# Fitting a helical minibinder to a GyrI-like domain

An aromatic surface poses a mixed chemical problem. Its rings invite nonpolar packing, but tyrosine hydroxyls and tryptophan NH groups need hydrogen-bond partners when water is displaced. Our target, a GyrI-like domain-containing protein from Paenibacillus, presents such a surface, interspersed with acidic side chains.

Target sequence: MELYILENTRTNNFIDPDMYSKITGIWQNVQGRPEVANMVIYGVYHNYESNYKGDYDLSIATSSFNTAKKLTVSEQGYTIFKVDRSKENGVFEAWQHIWALEESGELDRTYTLDYEKYDVNGEIEIFIAVNRD

The starting design is an 83-residue minibinder that engages the target mainly through its third helix, with support from the other two.

Starting sequence: DEEELKEVMEEFLEEVMSEDDDDDDDDESEVERLLRKIKKAKKKFYDYLEENGLDEEDEEVQKYIRKFNSLLRRLIGYFFFRQ

A model of the two together, with the target as the first chain:
């Protein structure tokens, strides 16, 4: 699957004092684009420098038209988690479930590329890269 | 201890998602309010770590710090998607 980058930023969850403003800025820029109102949008977390201390990229991307930068995303090697839209904390519960499965050993994450798919019908799915044993 | 830290993270993150806040400013944009709530939740989380003697240099502690910041980051995307 090829995704085309609309916006990108590079940050660090641990040491970057501007992480939240950078993340907010790229989402604001995408939201200000009228052409994305009827498109599936992807939030792609990739280019992990290292483990929990490392820098990473967050790309907001589309499959609906070409841009100057693209990502080739494998269509295999993901476990998919659907966010429960009936709950205010649905995104929390989805990630807590992912962490519980990871901690129990049921989900063997690679930390290579993970993404969130924001469908036009309001559905949100989290794609977690896993080892294929 | 691990369960307590997880519950504390959830509590602080739920405060970010709340639409009601005693500190709301009439001139504050939705984005500015989100960033202020994130800063407040982050401060509460790091204060909790310090008060309980949890060292930021400890690998297990850093794992939870990353999870907390990851959730806050993801809430930003979710916030804009719901708008």
């Amino acid at each position: 699957m090829e995704l085309y980058i609309l916006e990108n930023t590079r940050t660090n969850n641990f040491i970057d004092p501007d992480m939240y403003s950078k993340i907010t800025g790229i989402w604001q820029n995408v939201q200000g684009r009228p052409e994305v109102a009827n498109m599936v949008i992807y939030g792609v977390y990739h280019n992990y420098e290292s483990n929990y201390k490392g820098d990473y990229d967050l790309s907001i991307a589309t499959s609906s038209f070409n841009t100057a930068k693209k990502l080739t995303v494998s269509e295999q090697g993901y476990t998919i988690f659907k966010v429960d839209r009936s709950k205010e904390n649905g995104v929390f519960e989805a990630w807590q479930h992912i962490w519980a499965l990871e901690e129990s050993g049921e989900l063997d994450r690679t930390y290579t590329l993970d993404y969130e798919k924001y469908d036009v019908n309001g559905e949100i799915e989290i794609f977690i890269a896993v080892n294929r044993d | 201890d691990e369960e307590e830290l997880k519950e504390v993270m959830e509590e602080f993150l739920e405060e970010v998602m709340s639409e009601d806040d005693d500190d709301d400013d009439d001139d504050e944009s939705e984005v500015e309010r989100l960033l202020r709530k994130i800063k407040k939740a982050k401060k509460k989380f790091y204060d909790y770590l310090e008060e309980n003697g949890l060292d930021e240099e400890d690998e297990e502690v850093q794992k939870y710090i990353r999870k907390f910041n990851s959730l806050l980051r993801r809430l930003i995307g979710y916030f804009f998607f719901r708008q």

All structures and binding effects here, however plausible, are computed rather than measured. Each trial mutates the current lead, which is initially the starting design. Mutations always refer to the binder.

## Trial 1: G77H

Binder G77, in helix 3, only grazes target W27 and Y118. If G77H is applied, binding is predicted to go down, and the mutation is dropped. The variant has no reliable docked structure. A rigid imidazole ring may fit poorly between these aromatics, although that remains an inference.

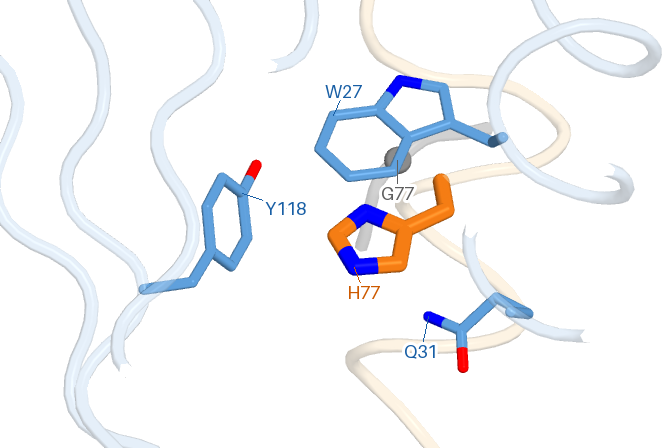
G77H beside target W27, Q31 and Y118, with the old side chain gray, the new one orange and target residues blue. Only one of the repeated predictions is pictured each time, with dashes for its possible hydrogen bonds; only those that persist from model to model count as bonds in the text.

## Trial 2: R73Y + Q83N

Binder R73, in helix 3, lies against target I23, Y45 and Y56 and hydrogen-bonds to Y56. The terminal Q83 skims target Q31. The predicted effect of R73Y + Q83N on binding is neutral, so the current lead stands.

Tyrosine instead packs against target T11, M19 and I23, hydrogen-bonding to T11 and the N12 backbone, while binder N83 remains peripheral. One set of polar and nonpolar contacts apparently substitutes for another.

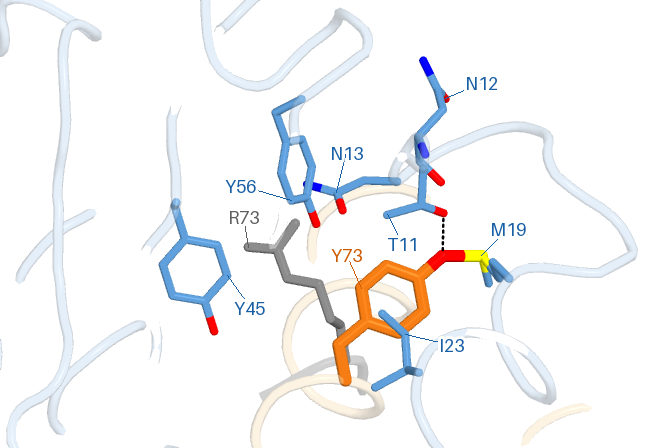
R73Y with target T11, N12, N13, M19, I23, Y45 and Y56.

## Trial 3: N69Q

Binder N69, in helix 3, touches target N13 and M19 and hydrogen-bonds to Y20 and the N13 backbone. Once N69Q is made, the modelled interaction is essentially preserved, and the current lead is unchanged. The longer amide gives up target N13 but keeps the Y20 bond and packs against M19 and Y20, suggesting that the N13 bond is dispensable.

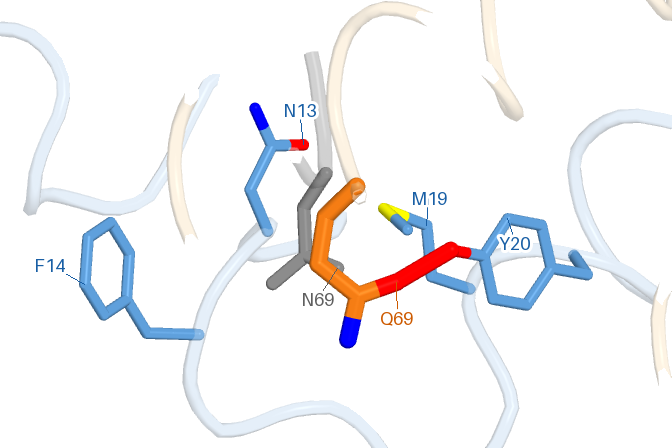
N69Q with target N13, F14, M19 and Y20.

## Trial 4: L35Y + L72M

Binder L35, in helix 2, rests on target T24, and L72, in helix 3, on target Y20. The predicted affinity conferred by L35Y + L72M trails that of the current lead by a wide margin, and both mutations are discarded. No dependable complex emerges. A bulky ring might crowd the helices, or flexible methionine might pack less well than leucine, but the pair cannot distinguish these explanations.

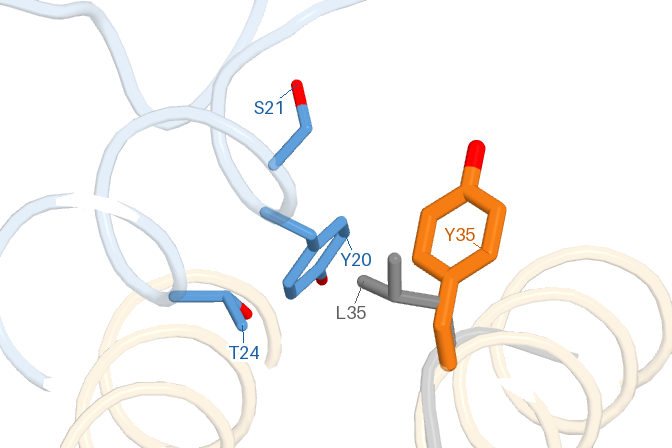
L35Y near target Y20, S21 and T24, with the variant overlaid on the earlier design's pose.

## Trial 5: E59I + F81Y

In helix 3, binder E59 has no persistent target contact, while F81 packs against target Y118, G122 and I124. If E59I + F81Y is applied, binding is expected to stay flat, and neither mutation is retained.

Isoleucine also finds no partner. The tyrosine hydroxyl bonds to the target D119 backbone, but the ring loses its packing on I124, so gain and loss may cancel.

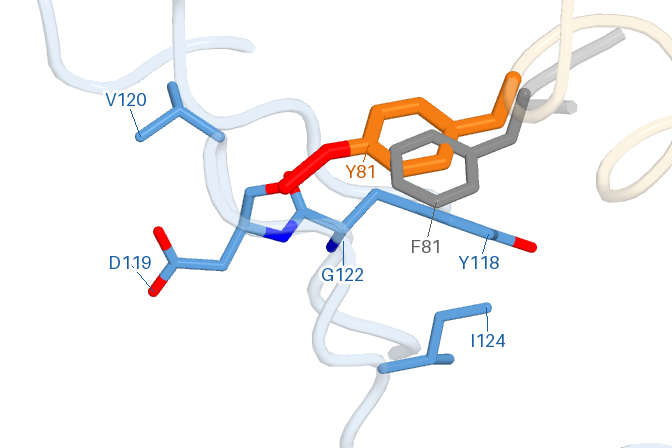
F81Y with target Y118, D119, V120, G122 and I124.

## Trial 6: Q62V

Binder Q62, in helix 3, leans on target F14. The computed effect of Q62V on binding is negligible, leaving the current lead in place. Valine touches the same ring, which suggests that a modest hydrocarbon surface suffices here.

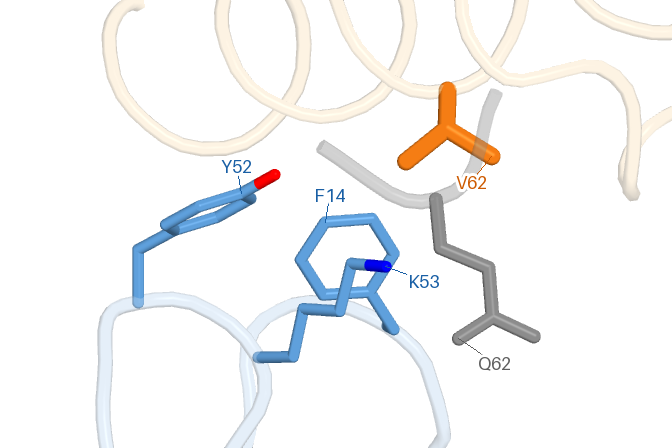
Q62V with target F14, Y52 and K53.

## Trial 7: R66Y + N69Q + F81Y

Along helix 3, binder R66 contacts target Y52, N69 bonds to target N13 and Y20, and F81 covers target Y118, G122 and I124. Once R66Y + N69Q + F81Y is made, the predicted interaction is strengthened, and this variant becomes the current lead.

Binder Y66 packs against target N13, F14, Y52 and W99, a largely aromatic cluster well suited to another ring. Binder Q69 keeps the bond to target Y20. Binder Y81 preserves the phenylalanine's packing and bonds to the target backbone at D119 and G122. Because the other two mutations appeared in neutral trials, R66Y is a tempting explanation, but it is not isolated and the three may cooperate.

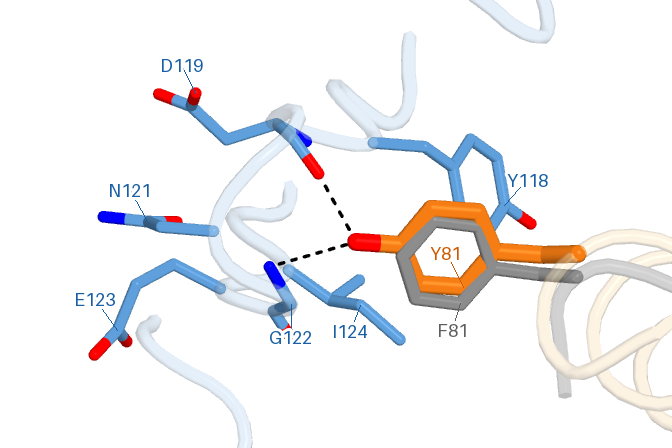
F81Y with target Y118, D119, N121, G122, E123 and I124.

## Trial 8: Q62V

In the current lead, binder Q62 only brushes target F14 and K53. The predicted affinity conferred by Q62V roughly equals that of the current lead, so glutamine stays. Valine packs against target F14, yet as in trial 6, this contact seems to offer no net advantage.

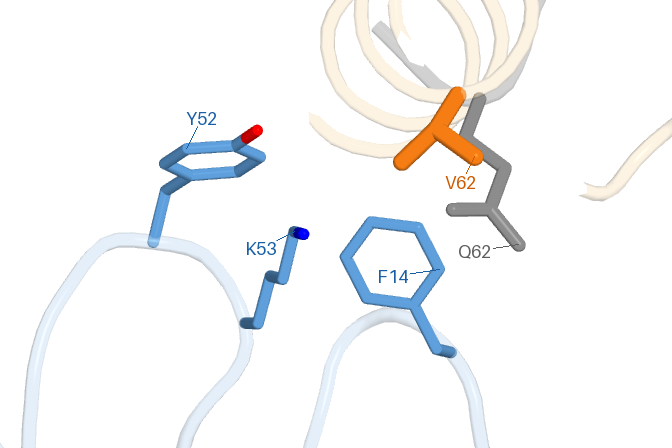
Q62V in the current lead, with target F14, Y52 and K53.

## Trial 9: G77N + Y78L

Binder G77 makes glancing contact with target W27 and Y118, and its neighbor Y78 packs against target V91 and I124. If G77N + Y78L is applied, binding is predicted to go up, and both mutations enter the current lead.

Asparagine lies against target W27 and hydrogen-bonds to W27 and Y45, while leucine keeps only the V91 contact. Read alongside trial 1, this suggests that position 77 accommodates a compact amide more readily than a ring. The smaller residue at 78 may also help, and their contributions cannot be separated.

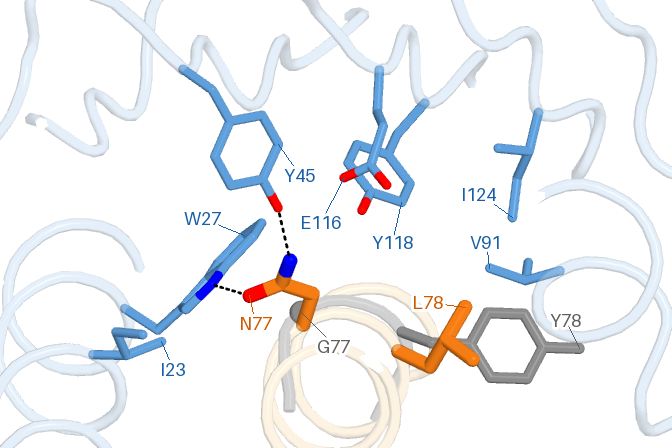
G77N + Y78L with target I23, W27, Y45, V91, E116, Y118 and I124.

## Trial 10: I38F + L72M

Binder I38, in helix 2, and L72, in helix 3, both press on target Y20. The predicted effect of I38F + L72M on binding is unfavorable, and the pair is rejected.

Both replacements still touch target Y20, so their contacts do not explain the decline. Elsewhere, binder Y66 loses its hydrogen bond to target W99, perhaps reflecting a shifted helix. L72M also appeared in trial 4, which makes it suspect, though it is not tested alone.

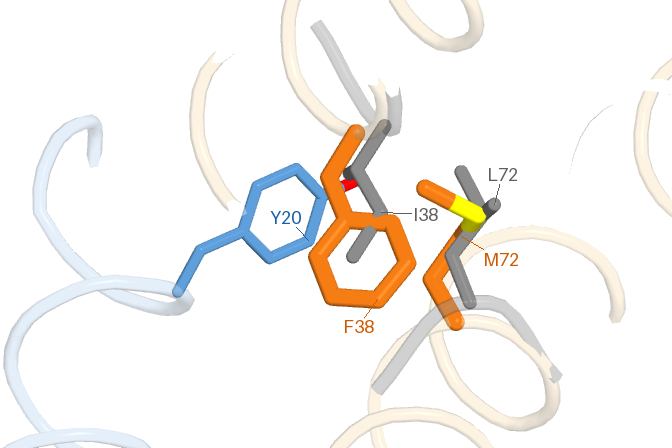
I38F + L72M with target Y20.

## Trial 11: L35Q + R74N

Binder L35 now just reaches target Y20 and T24. R74, in helix 3, packs against target W95 and E116 and forms a salt bridge with the latter. Once L35Q + R74N is made, the modelled interaction stays much as in the current lead, which is kept.

Binder Q35 makes only light contact, while N74 hydrogen-bonds to target Y45 and packs against V91. The salt bridge thus appears replaceable by a neutral polar contact.

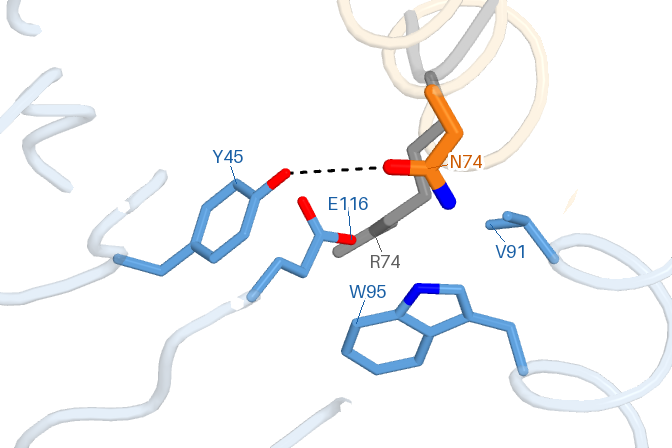
R74N with target Y45, V91, W95 and E116.

## Trial 12: K63R + Q83H

Binder K63, in helix 3, sits at the fringe of target Y52 and E103, and the terminal Q83 rests on target Q31. The predicted affinity conferred by K63R + Q83H about matches that of the current lead, and neither is adopted. Arginine keeps the same charge and faint contacts, while histidine scarcely reaches target Q31. Both positions probably contribute little.

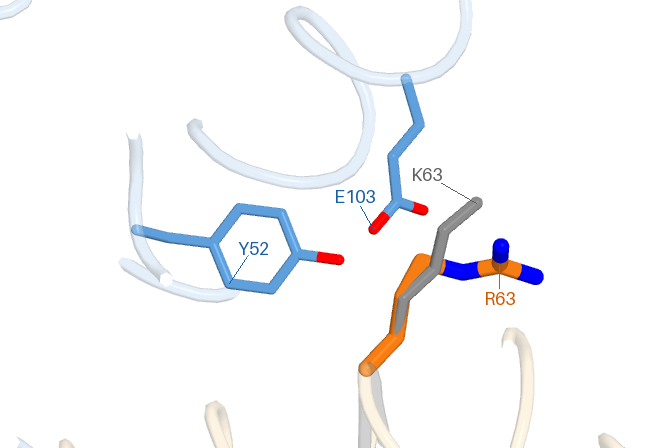
K63R with target Y52 and E103.

## Trial 13: M17R + R74Q

Binder M17, in helix 1, packs against target E88, N89 and F92. Binder R74 still lies on target W95 and pairs with E116. If M17R + R74Q is applied, binding is expected to go up, and the variant becomes the current lead.

Binder R17 keeps the packing on target E88 and F92, adding a salt bridge to E88 and a hydrogen bond to N89. Binder Q74 bonds to target Y45 and E116 and packs against V91 and W95. One methylene longer than the asparagine of trial 11, it reaches partners that asparagine missed. Either mutation, or both, could account for the gain.

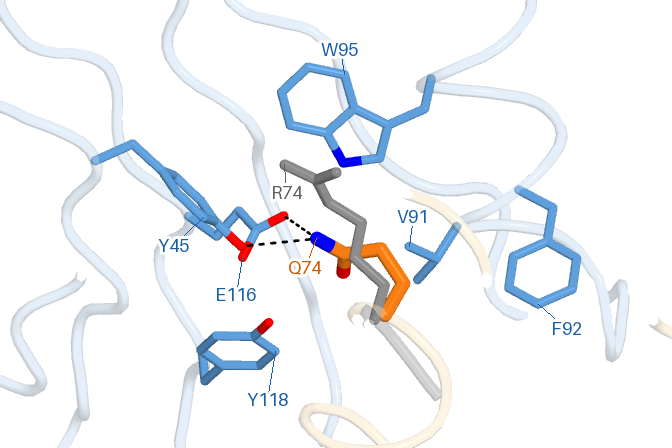
R74Q with target Y45, V91, F92, W95, E116 and Y118.

## Trial 14: M9G + I38V

Binder M9, in helix 1, lightly touches target Q96, while I38 packs against target Y20. The predicted effect of M9G + I38V on binding is strongly unfavorable, and the current lead stands.

Neither smaller residue holds a target contact, and the salt bridge from binder R17 to target E88 disappears. Glycine may destabilize helix 1, valine may be too short to reach target Y20, or both effects may operate.

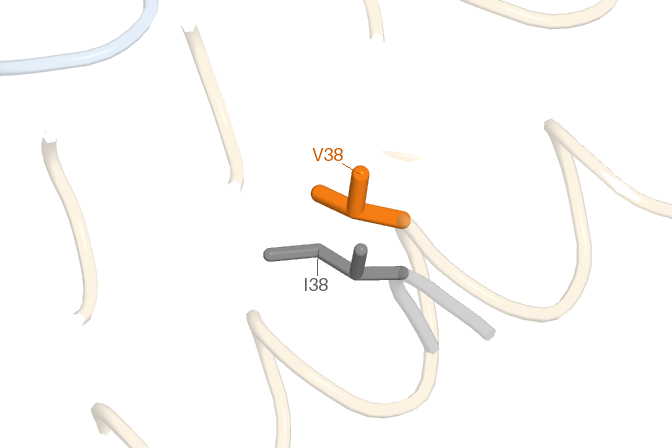
I38V, with the old binder overlaid on the new pose and no target residue near enough to draw.

## Trial 15: R17M + Q62R + F80Y

Binder R17 pairs with target E88 and bonds to N89, while Q62 touches target F14 and bonds to K53. Binder F80, late in helix 3, covers target T24, W27, Q28 and Q31, with a backbone hydrogen bond to Q31. Once R17M + Q62R + F80Y is made, the predicted interaction is severely undermined, and all three are discarded.

Methionine forfeits the polar contacts at position 17. Arginine at 62 loses the bond to target K53 and may be repelled by that lysine. Binder Y80 keeps the packing but bonds to target Q28 in place of Q31. The lost polar pairs are plausible causes, though no single mutation can be blamed.

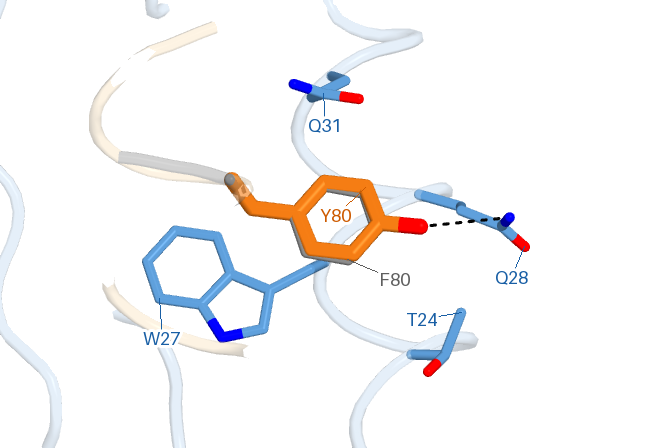
F80Y with target T24, W27, Q28 and Q31.

## Trial 16: Q69A

Binder Q69 touches target N13 and hydrogen-bonds to Y20. The predicted affinity conferred by Q69A exceeds that of the current lead, and the mutation is carried forward.

Alanine still packs against target N13, and its backbone now supplies the hydrogen bond to Y20. Binder R73 also gains packing on target M19. Since asparagine and glutamine performed alike here, the amide may be unnecessary, and a small, helix-favoring residue may leave more room for its neighbors.

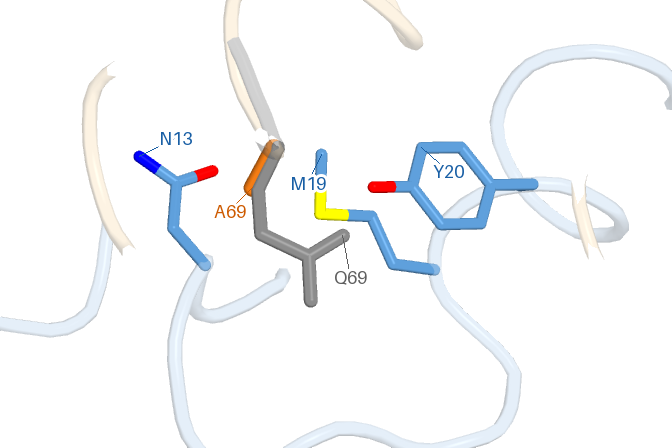
Q69A with target N13, M19 and Y20.

## Trial 17: R73I + L75V

Binder R73 now hydrogen-bonds to target N13, Y45 and Y56 and packs against M19, I23 and Y45. Binder L75, also in helix 3, rests on target F92. If R73I + L75V is applied, binding is predicted to go down sharply, so the current lead is retained.

The variant cannot be placed on the target with confidence. Unlike arginine or the tyrosine tolerated in trial 2, isoleucine offers no side-chain hydrogen bonds. Both replacements are also β-branched, which may weaken the helix. Their individual effects are unresolved.

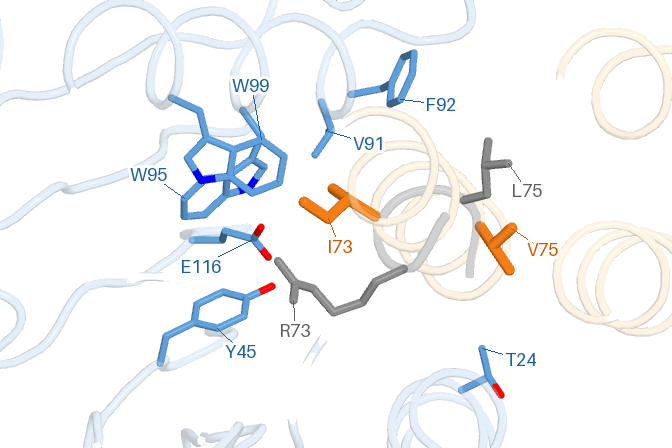
R73I + L75V with target T24, Y45, V91, F92, W95, W99 and E116.

## What the target wants from a binder

The best design overall comes from trial 16 and carries M17R, R66Y, N69A, R74Q, G77N, Y78L and F81Y relative to the start. Its predicted binding is far better than the starting design's, and its interface is modelled with confidence.

Final sequence: DEEELKEVMEEFLEEVRSEDDDDDDDDESEVERLLRKIKKAKKKFYDYLEENGLDEEDEEVQKYIYKFASLLRQLINLFFYRQ

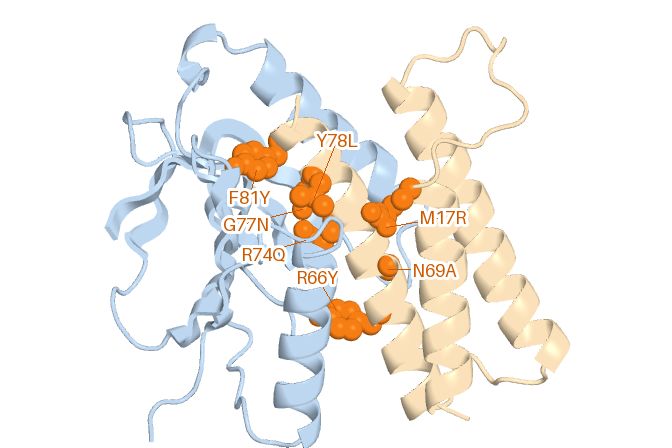
The final complex, with the target pale blue, the binder pale orange and side chains that differ from the start as orange spheres.

The predictions favor a helix that both covers the target's aromatic rings and satisfies their polar groups. At its center, binder R73, Q74 and N77 all hydrogen-bond to target Y45 and extend the network to Y56, E116 and W27, respectively. This suggests a long polar residue at 73, an amide with sufficient reach at 74 and a compact amide at 77. Position 69 is best served by alanine among the residues tried.

Around this center, the favored design places aromatics at binder positions 66, 80 and 81, facing target F14 and W99, W27, and Y118, respectively. Aliphatic residues at binder 38, 72 and 76 cover target Y20, those at 71 and 75 cover F92, and leucine at 78 meets V91. Arginine at binder 17 complements target E88, while positions 63 and 83 appear permissive.

The predictions argue against histidine at binder position 77. More tentatively, because these mutations came in combinations, they discourage disturbing the packing around target Y20, putting glycine in helix 1, placing a positive charge beside target K53, and introducing β-branched residues at binder 73 and 75.